# Shaping a nanobody against protein-L-isoaspartate carboxylmethyltransferase

An arginine projected from the strands of the binding site on protein-L-isoaspartate carboxylmethyltransferase, placing a positive charge and hydrogen-bond donors among aliphatic and acidic side chains.

Target sequence: MSYRTKALLEEWVREFQTEGHQVAGALEVIAQDGSDGSDTGLVVVRLESISNDLYMQPVAIGNPHWEVTIVPFEADLVLSPQELLALNAELAITAALCTFLEHKSQEHDDQVQRERSG

Starting nanobody: QVQLVESGGGLVQAGGSLRLSCAASGRTRRIIIMAWFRQAPGKEREFVAAVSLTGVTNYADSVKGRFTISRDNAKNTVFLQMNSLKPEDTAVYYCAAFDLSLRSSGGDDYHYWGQGTQVTVSS

Computed backbone of the complex, before any changes:
Amino acid sequence: MSYRTKALLEEWVREFQTEGHQVAGALEVIAQDGSDGSDTGLVVVRLESISNDLYMQPVAIGNPHWEVTIVPFEADLVLSPQELLALNAELAITAALCTFLEHKSQEHDDQVQRERSG
Amino acid sequence: QVQLVESGGGLVQAGGSLRLSCAASGRTRRIIIMAWFRQAPGKEREFVAAVSLTGVTNYADSVKGRFTISRDNAKNTVFLQMNSLKPEDTAVYYCAAFDLSLRSSGGDDYHYWGQGTQVTVSS
Repeated sequence: MSYRTKALLEEWVREFQTEGHQVAGALEVIAQDGSDGSDTGLVVVRLESISNDLYMQPVAIGNPHWEVTIVPFEADLVLSPQELLALNAELAITAALCTFLEHKSQEHDDQVQRERSG
Repeated sequence: QVQLVESGGGLVQAGGSLRLSCAASGRTRRIIIMAWFRQAPGKEREFVAAVSLTGVTNYADSVKGRFTISRDNAKNTVFLQMNSLKPEDTAVYYCAAFDLSLRSSGGDDYHYWGQGTQVTVSS
């Protein structure tokens, strides 16, 4: 079973941001376990185009696949075309981050499995 | 604001079971993580288990396999089923919640906390 610390997840998020993506500073890594941010840590995406946020996490402990959750708004979301285009750009980057974290998680899981099998 | 109320604590013999409940009330729509922590006398508060809005769970190593966290989103309630209890599990158990709408400077801080419920495991 792969083990991933909060520090490692923060490193992956910084790596993604270094690749030129424009969602710098809008990402927060949240530890669920209160100590070291083990395998089920969360990444919160603070959207700038709307007053709302979303988060992503692994679908299960040790699973390299991630999911994004859009929590229902308190009220209807009413957007101008410009606001909608800005949101679309942010969502595209969010999807790219989630895909990147899946790849990093799979690589990490593969490394952990080799070390345990070896 | 959100209020958390724990229940289900008590005295139990080693090897026994207890089920804790924590009901959340108020503006609960944006609560994305609910968790249990515990604090024994003279020790720092420690993580026990957490569950996300979509049901993804995490457990401290010391309780894995013995405790099960679950949540009923319709009732805004989280549960902790504690089996195979040991004297070392004796503590005050606290419910905590993370509100997506609130910022966190360190990534570790839950925003709402209950008053706690005592669990005592006798040998």

All structures and binding outcomes described here were computational estimates, and none was measured. Numbering ran sequentially along each chain, without an antibody scheme. Mutated residues always belonged to the nanobody, and the partners they touched to the target. Each variant was built on the working design, initially the starting nanobody, and replaced it only if predicted to bind better.

## Variant 1

The mutations were p.Val56Pro in CDR2 and p.Arg103His in CDR3. Val56 had rested against target Gln57, while Arg103 had formed a salt bridge with Glu28 close to the like-charged Arg46. Introducing the pair was predicted to lower binding.

Pro56 kept the Gln57 contact, and His103 touched Arg46 and hydrogen-bonded to Glu28. Losing the salt bridge may have been costly here, although neither mutation was tested alone.

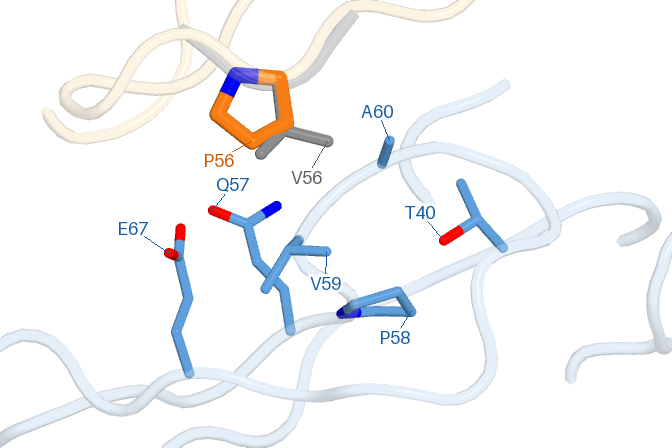
The p.Val56Pro site, with the old side chain gray, the new one orange, and target residues including Gln57 and Pro58 blue. Throughout, dashed lines are the polar contacts of just the one model drawn; the discussion ignores those that don't recur across predictions.

## Variant 2

In CDR2, p.Thr54Ser altered a hydrogen-bond partner of target Glu67, and p.Asn58Val a residue lying against Thr40 and Ile61. The predicted outcome was a more stable complex, and both mutations were carried forward.

Ser54 kept the Glu67 bond, added one to Gln57 and bonded through its backbone to Tyr55. Val58 extended its packing to Gln32. A closer fit of the loop plausibly explained the gain.

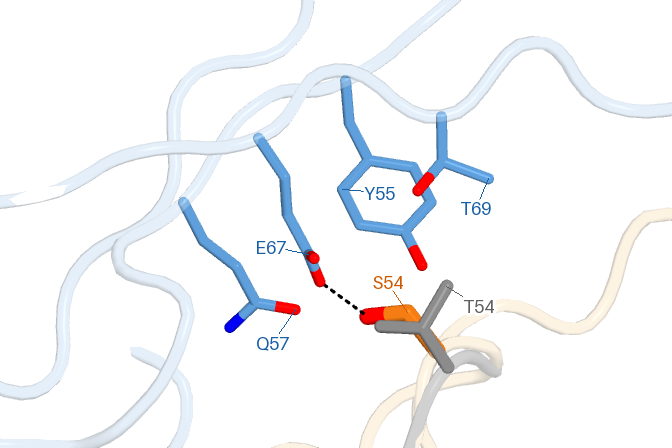
The p.Thr54Ser site with target Tyr55, Gln57, Glu67 and Thr69.

## Variant 3

This variant combined p.Ile33Asp in CDR1 with p.Arg103Gln. Ile33 had packed against target Gln32 and Leu42, and Arg103 now simply lay near Arg46. Predicted affinity stood far below that of the working design.

No reliable binding arrangement emerged. Placing a carboxylate against a leucine was a plausible penalty, though the glutamine could also have contributed.

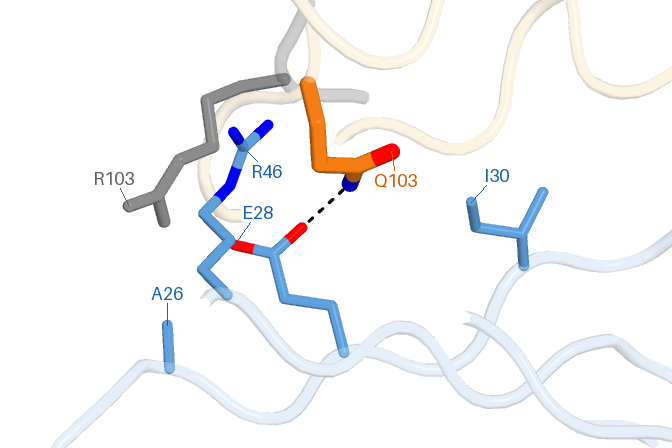
The p.Arg103Gln site with target Glu28, Ile30 and Arg46.

## Variant 4

CDR2 received p.Ala50Tyr, p.Val56Trp and p.Val58His. Ala50 had touched target Gln32; Val56 had touched Gln57 and made a backbone hydrogen bond to Gln32; Val58 had met Gln32, Thr40 and Ile61. The variant was expected to bind far less avidly than the working design.

Tyr50 bonded to Gln32 and Trp56 spread over Gln57, Pro58, Ala60 and Ile61, but His58 made only glancing contact and nanobody Ser54 lost its Glu67 bond. The combined bulk probably displaced the loop.

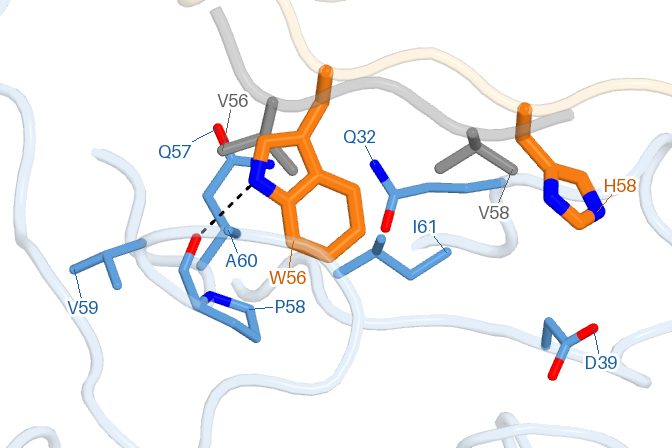
The p.Val56Trp and p.Val58His sites with target Gln32, Gln57 and Ile61.

## Variant 5

The mutations p.Leu53Val, p.Ser54Thr and p.Val56Asn also fell in CDR2. Leu53 had contacted target Val71, Ser54 had bonded to Tyr55, Gln57 and Glu67, and Val56 had engaged Gln32 and Gln57. Our model estimated that they greatly diminished binding.

The nanobody could not be placed with confidence, so contacts could not identify the cause.

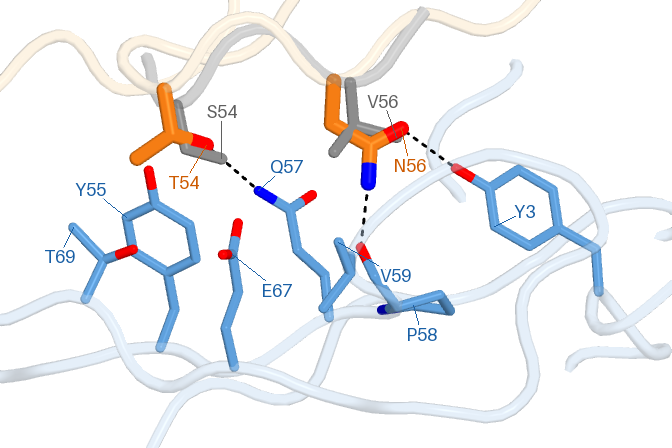
The p.Val56Asn and p.Ser54Thr sites with target Tyr55, Gln57 and Glu67.

## Variant 6

In CDR3, p.Arg103Asn removed the positive charge near target Arg46, and p.Asp108Ser changed a residue resting on Gly34. Introducing both was predicted to leave binding about the same, and the working design stayed.

Asn103 only grazed Glu28 and Arg46, while Ser108 still touched Gly34. Nanobody Arg30 gained a salt bridge to Asp53, and nanobody Gly107 a backbone bond to Ala31. Either the removed charges mattered little or the effects cancelled.

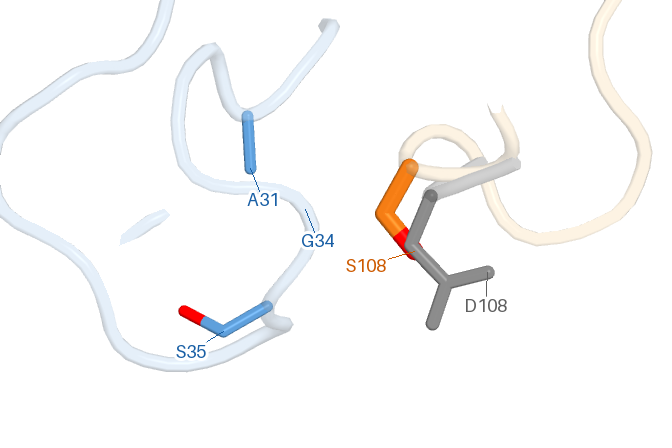
The p.Asp108Ser site with target Ala31, Gly34 and Ser35.

## Variant 7

Next came p.Asp108Gly and p.Tyr110Thr in CDR3. Asp108 had touched target Gly34, and Tyr110 had hydrogen-bonded to the Gln32 backbone. Computed affinity fell far below that of the working design.

The complex had no dependable geometry. Threonine was probably too short to replace tyrosine, and glycine may have loosened the loop.

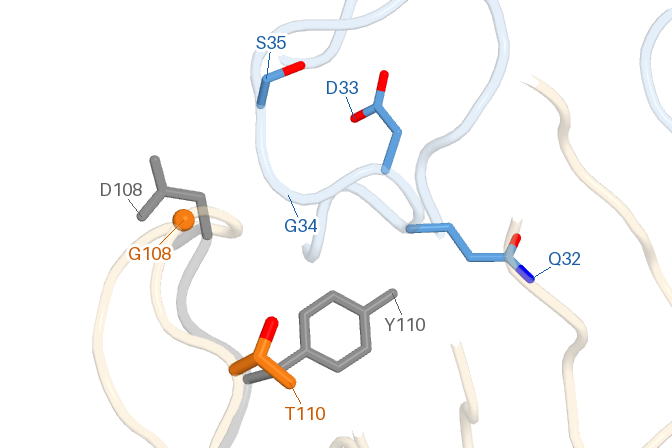
The p.Asp108Gly and p.Tyr110Thr sites, laid onto the earlier design's pose, with target Gln32, Asp33 and Gly34.

## Variant 8

This variant joined p.Arg30Ile in CDR1 to p.Leu100Val and p.Tyr110His in CDR3. Arg30 had bonded to target Asn52 and the Pro72 backbone while touching Val71. Leu100 had nestled against Val44, Asp53 and Val71, its backbone bonded to Arg46, and Tyr110 had bonded to Gln32. The variant was predicted to bind much less avidly.

Its placement was uncertain. Shorter side chains may have weakened several anchoring points at once.

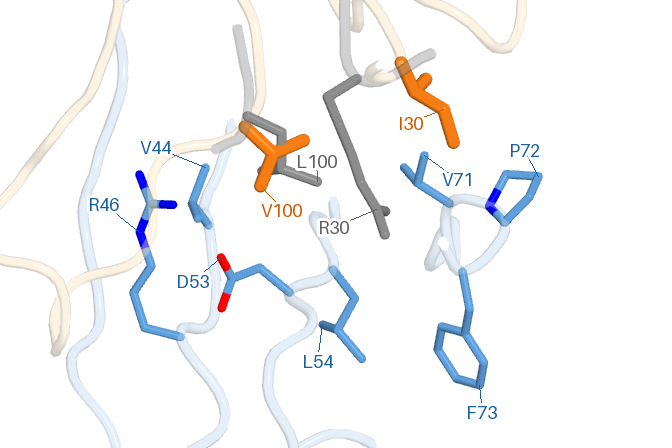
The p.Arg30Ile and p.Leu100Val sites, laid onto the earlier design's pose, with target Val44, Arg46, Val71 and Pro72.

## Variant 9

Here p.Val56Pro returned alongside p.Val58Ile. Val56 had touched target Gln57 and bonded to Gln32, while Val58 had met Gln32, Thr40 and Ile61. Our model estimated that the pair boosted binding, and it entered the working design.

Pro56, lacking an amide hydrogen, gave up the backbone bond but stayed against Gln57. Ile58 packed against Gln32 and Ile61, and nanobody Phe37, Ser54 and Asp109 gained contacts with Asp33, Thr69 and Ile30, respectively. The interface may have seated better, although variant 1 showed that proline did not guarantee a gain.

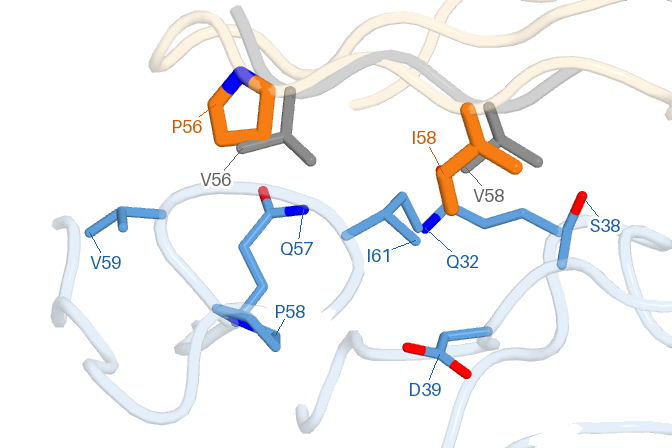
The p.Val56Pro and p.Val58Ile sites with target Gln32, Gln57 and Ile61.

## Variant 10

CDR3 received p.Phe98Tyr, p.Arg103His and p.Asp109Val. Phe98 had touched target Ile30, Arg103 had again paired with Glu28 beside Arg46, and Asp109 had contacted Ile30 and bonded to the Ala31 backbone. Introducing them was predicted to raise binding, and all three were kept.

Tyr98 retained Ile30 and added a hydrogen bond to Arg46, against which His103 also packed. Val109 met Gly34, and nanobody Ser104 bonded to Glu28. Offering Arg46 a hydroxyl and a largely neutral neighbor plausibly helped, with Ser104 perhaps offsetting the lost salt bridge.

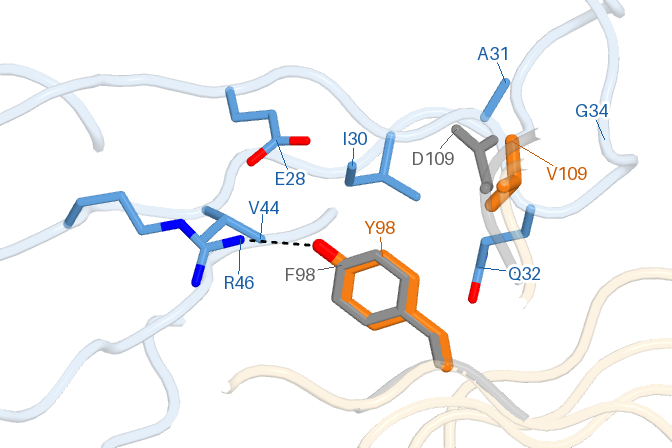
The p.Asp109Val and p.Phe98Tyr sites with target Ile30, Gly34 and Arg46.

## Variant 11

The mutations were p.Ser54Thr, p.Pro56Trp and, in CDR3, p.Ser101Trp. Ser54 had bonded to target Tyr55 and Glu67 and touched Thr69, Pro56 had rested on Gln57, and Ser101 had grazed Arg46. The modelled outcome was a greatly destabilized complex.

Trp56 reached Gln32, Gln57, Ala60 and Ile61, and Trp101 met Asp53. However, Thr54 made none of serine's hydrogen bonds, and nanobody Arg30 lost Asn52 and Val71. As in variant 4, bulk apparently added surface at the expense of polar contacts.

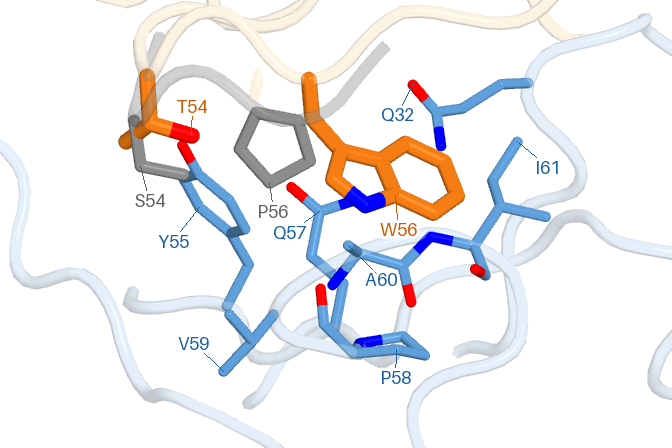
The p.Pro56Trp and p.Ser54Thr sites with target Tyr55, Gln57 and Ile61.

## Variant 12

The CDR1 mutation p.Arg29Leu accompanied the reversion p.Val109Asp. Arg29 had only brushed target Val71, Phe73 and Glu74, and Val109 had rested on Gly34. Predicted affinity stood below that of the working design.

Leu29 packed against Pro72 and Glu74, but Asp109 scarcely reached the target and nanobody Ser54 lost Thr69. These losses may have outweighed the new packing.

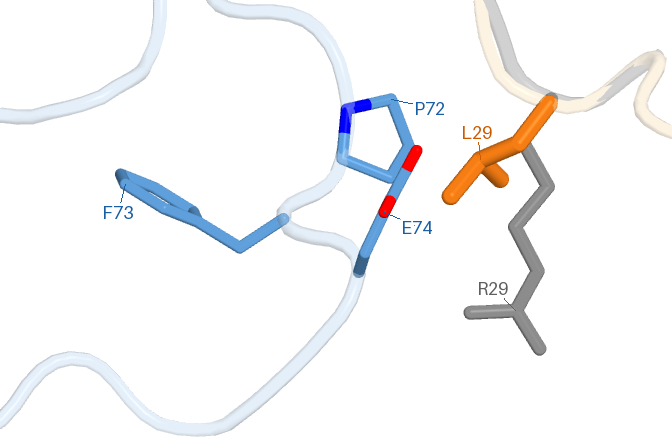
The p.Arg29Leu site with target Pro72, Phe73 and Glu74.

## Variant 13

This variant carried p.Arg30Lys, p.His103Asn and p.Tyr110His. Arg30 had engaged target Asn52, Val71 and Pro72, His103 had lain against Arg46, and Tyr110 had both bonded to and packed against Gln32. It was expected to bind less avidly than the working design.

Lys30 lost the Pro72 bond, Asn103 hardly reached Arg46, and His110 kept its hydrogen bond without the packing. Each substitute seemed to do only part of its predecessor's job.

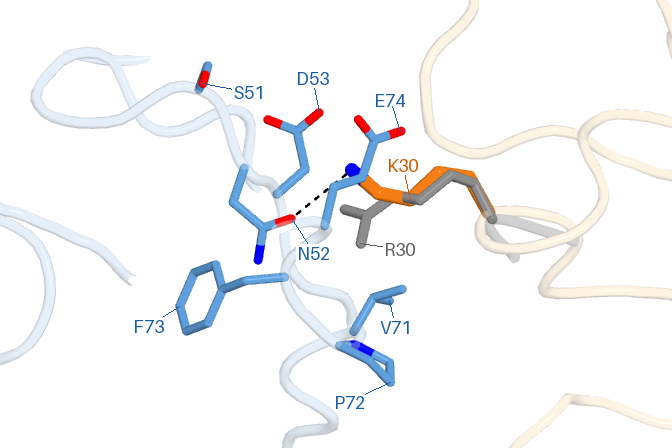
The p.Arg30Lys site with target Asn52, Val71 and Pro72.

## Variant 14

The mutations p.Pro56Leu and p.Tyr110His changed residues lying against target Gln57 and Gln32, respectively. Our model estimated that they diminished binding.

Leu56 restored the backbone bond to Gln32 and added Ala60 and Ile61. His110 again bonded without packing, while nanobody Phe37 and Ser54 lost Asp33 and Thr69. A smaller ring at 110, a less constrained CDR2, or both could have been responsible.

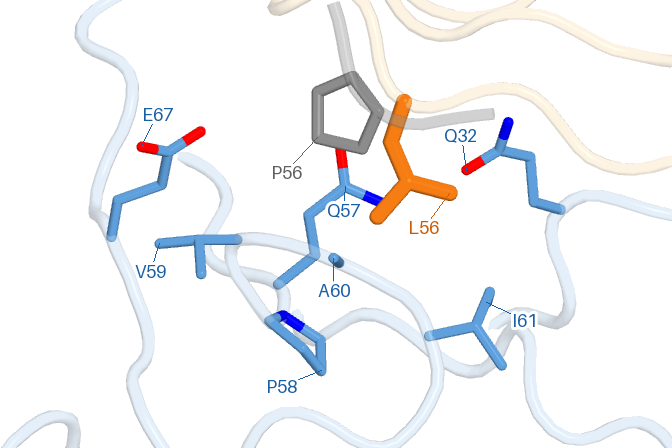
The p.Pro56Leu site with target Gln32, Gln57, Ala60 and Ile61.

## Variant 15

Here p.Ile33Ala shortened the side chain touching target Gln32 and Leu42, and p.His103Arg replaced the ring against Arg46. Introducing them was predicted to lower binding sharply.

Ala33 barely reached Leu42, and Arg103 put a positive charge beside Arg46 without a Glu28 salt bridge. Lost packing and repulsion were both plausible causes.

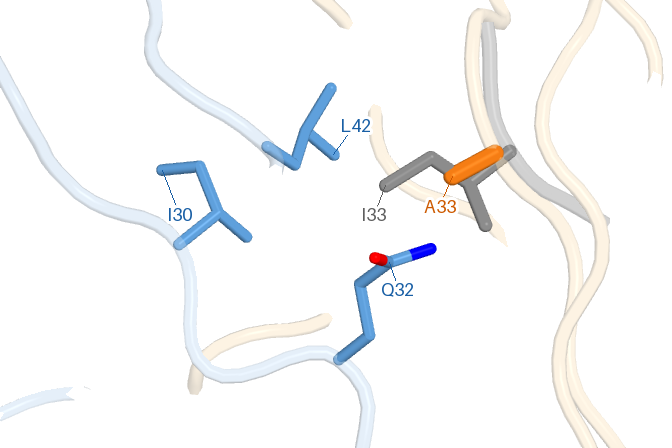
The p.Ile33Ala site with target Ile30, Gln32 and Leu42.

## Variant 16

The mutations p.His103Arg and p.Tyr110Thr altered the partners of target Arg46 and Gln32, respectively. The computed outcome was a much less stable complex.

No trustworthy arrangement was found. The parallel with variant 7 cast suspicion on Thr110, although it was never tested alone.

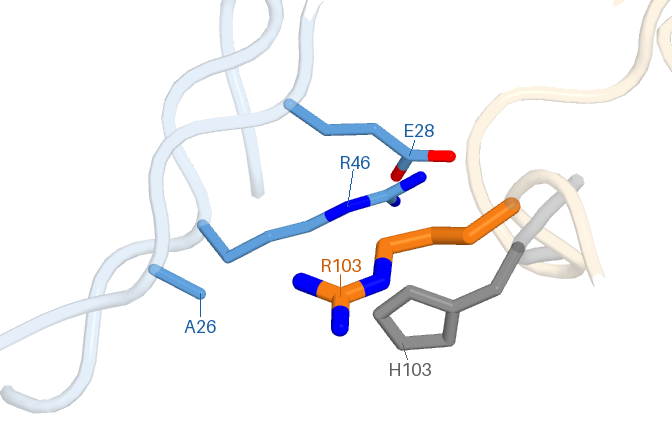
The p.His103Arg site, laid onto the earlier design's pose, with target Ala26, Glu28 and Arg46.

## The resulting design

Variant 10 was the best overall, with a confidently modelled interface and predicted binding far above that of the start. Relative to the starting nanobody, it carried p.Thr54Ser, p.Val56Pro, p.Asn58Ile, p.Phe98Tyr, p.Arg103His and p.Asp109Val.

Final sequence: QVQLVESGGGLVQAGGSLRLSCAASGRTRRIIIMAWFRQAPGKEREFVAAVSLSGPTIYADSVKGRFTISRDNAKNTVFLQMNSLKPEDTAVYYCAAYDLSLHSSGGDVYHYWGQGTQVTVSS

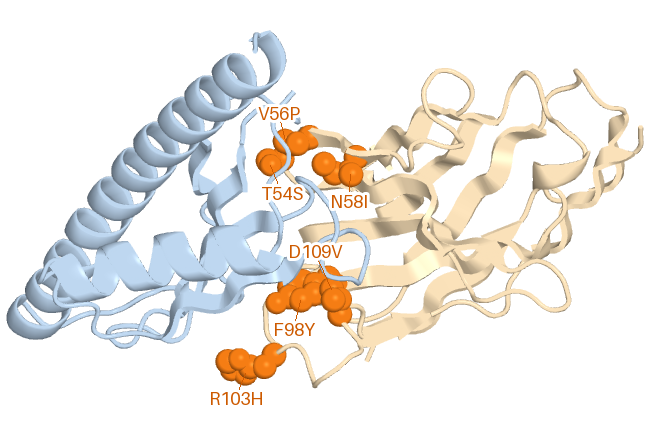
The whole final complex, with the target pale blue, the nanobody pale orange and side chains differing from the start as orange spheres.

## What the target wanted from a binder

Because mutations always came in groups, preferences at single positions remained inferences. Around target Arg46, the predictions favored largely uncharged CDR3 partners: Tyr98 for its hydroxyl, His103 for packing, and backbone hydrogen bonds from Leu100 and Leu102. Nearby, nanobody Ser104 bonded to Glu28 and Val109 covered Gly34.

Across the target's strands, they favored aliphatic nanobody side chains at Ile33 and Leu100, and a compact CDR2 with hydrogen-bonding Ser54, rigid Pro56 and hydrophobic Ile58. At the target's loops, they favored the long, polar Arg30 of CDR1 and the aromatic Tyr110 of CDR3, both combining hydrogen bonds with packing.

The predictions disfavored variants that crowded CDR2 with aromatic rings, charged or truncated position 33, replaced Arg30 or Tyr110, or restored arginine at 103. Added contact area brought no predicted benefit when it cost the hydrogen bond between nanobody position 54 and target Glu67.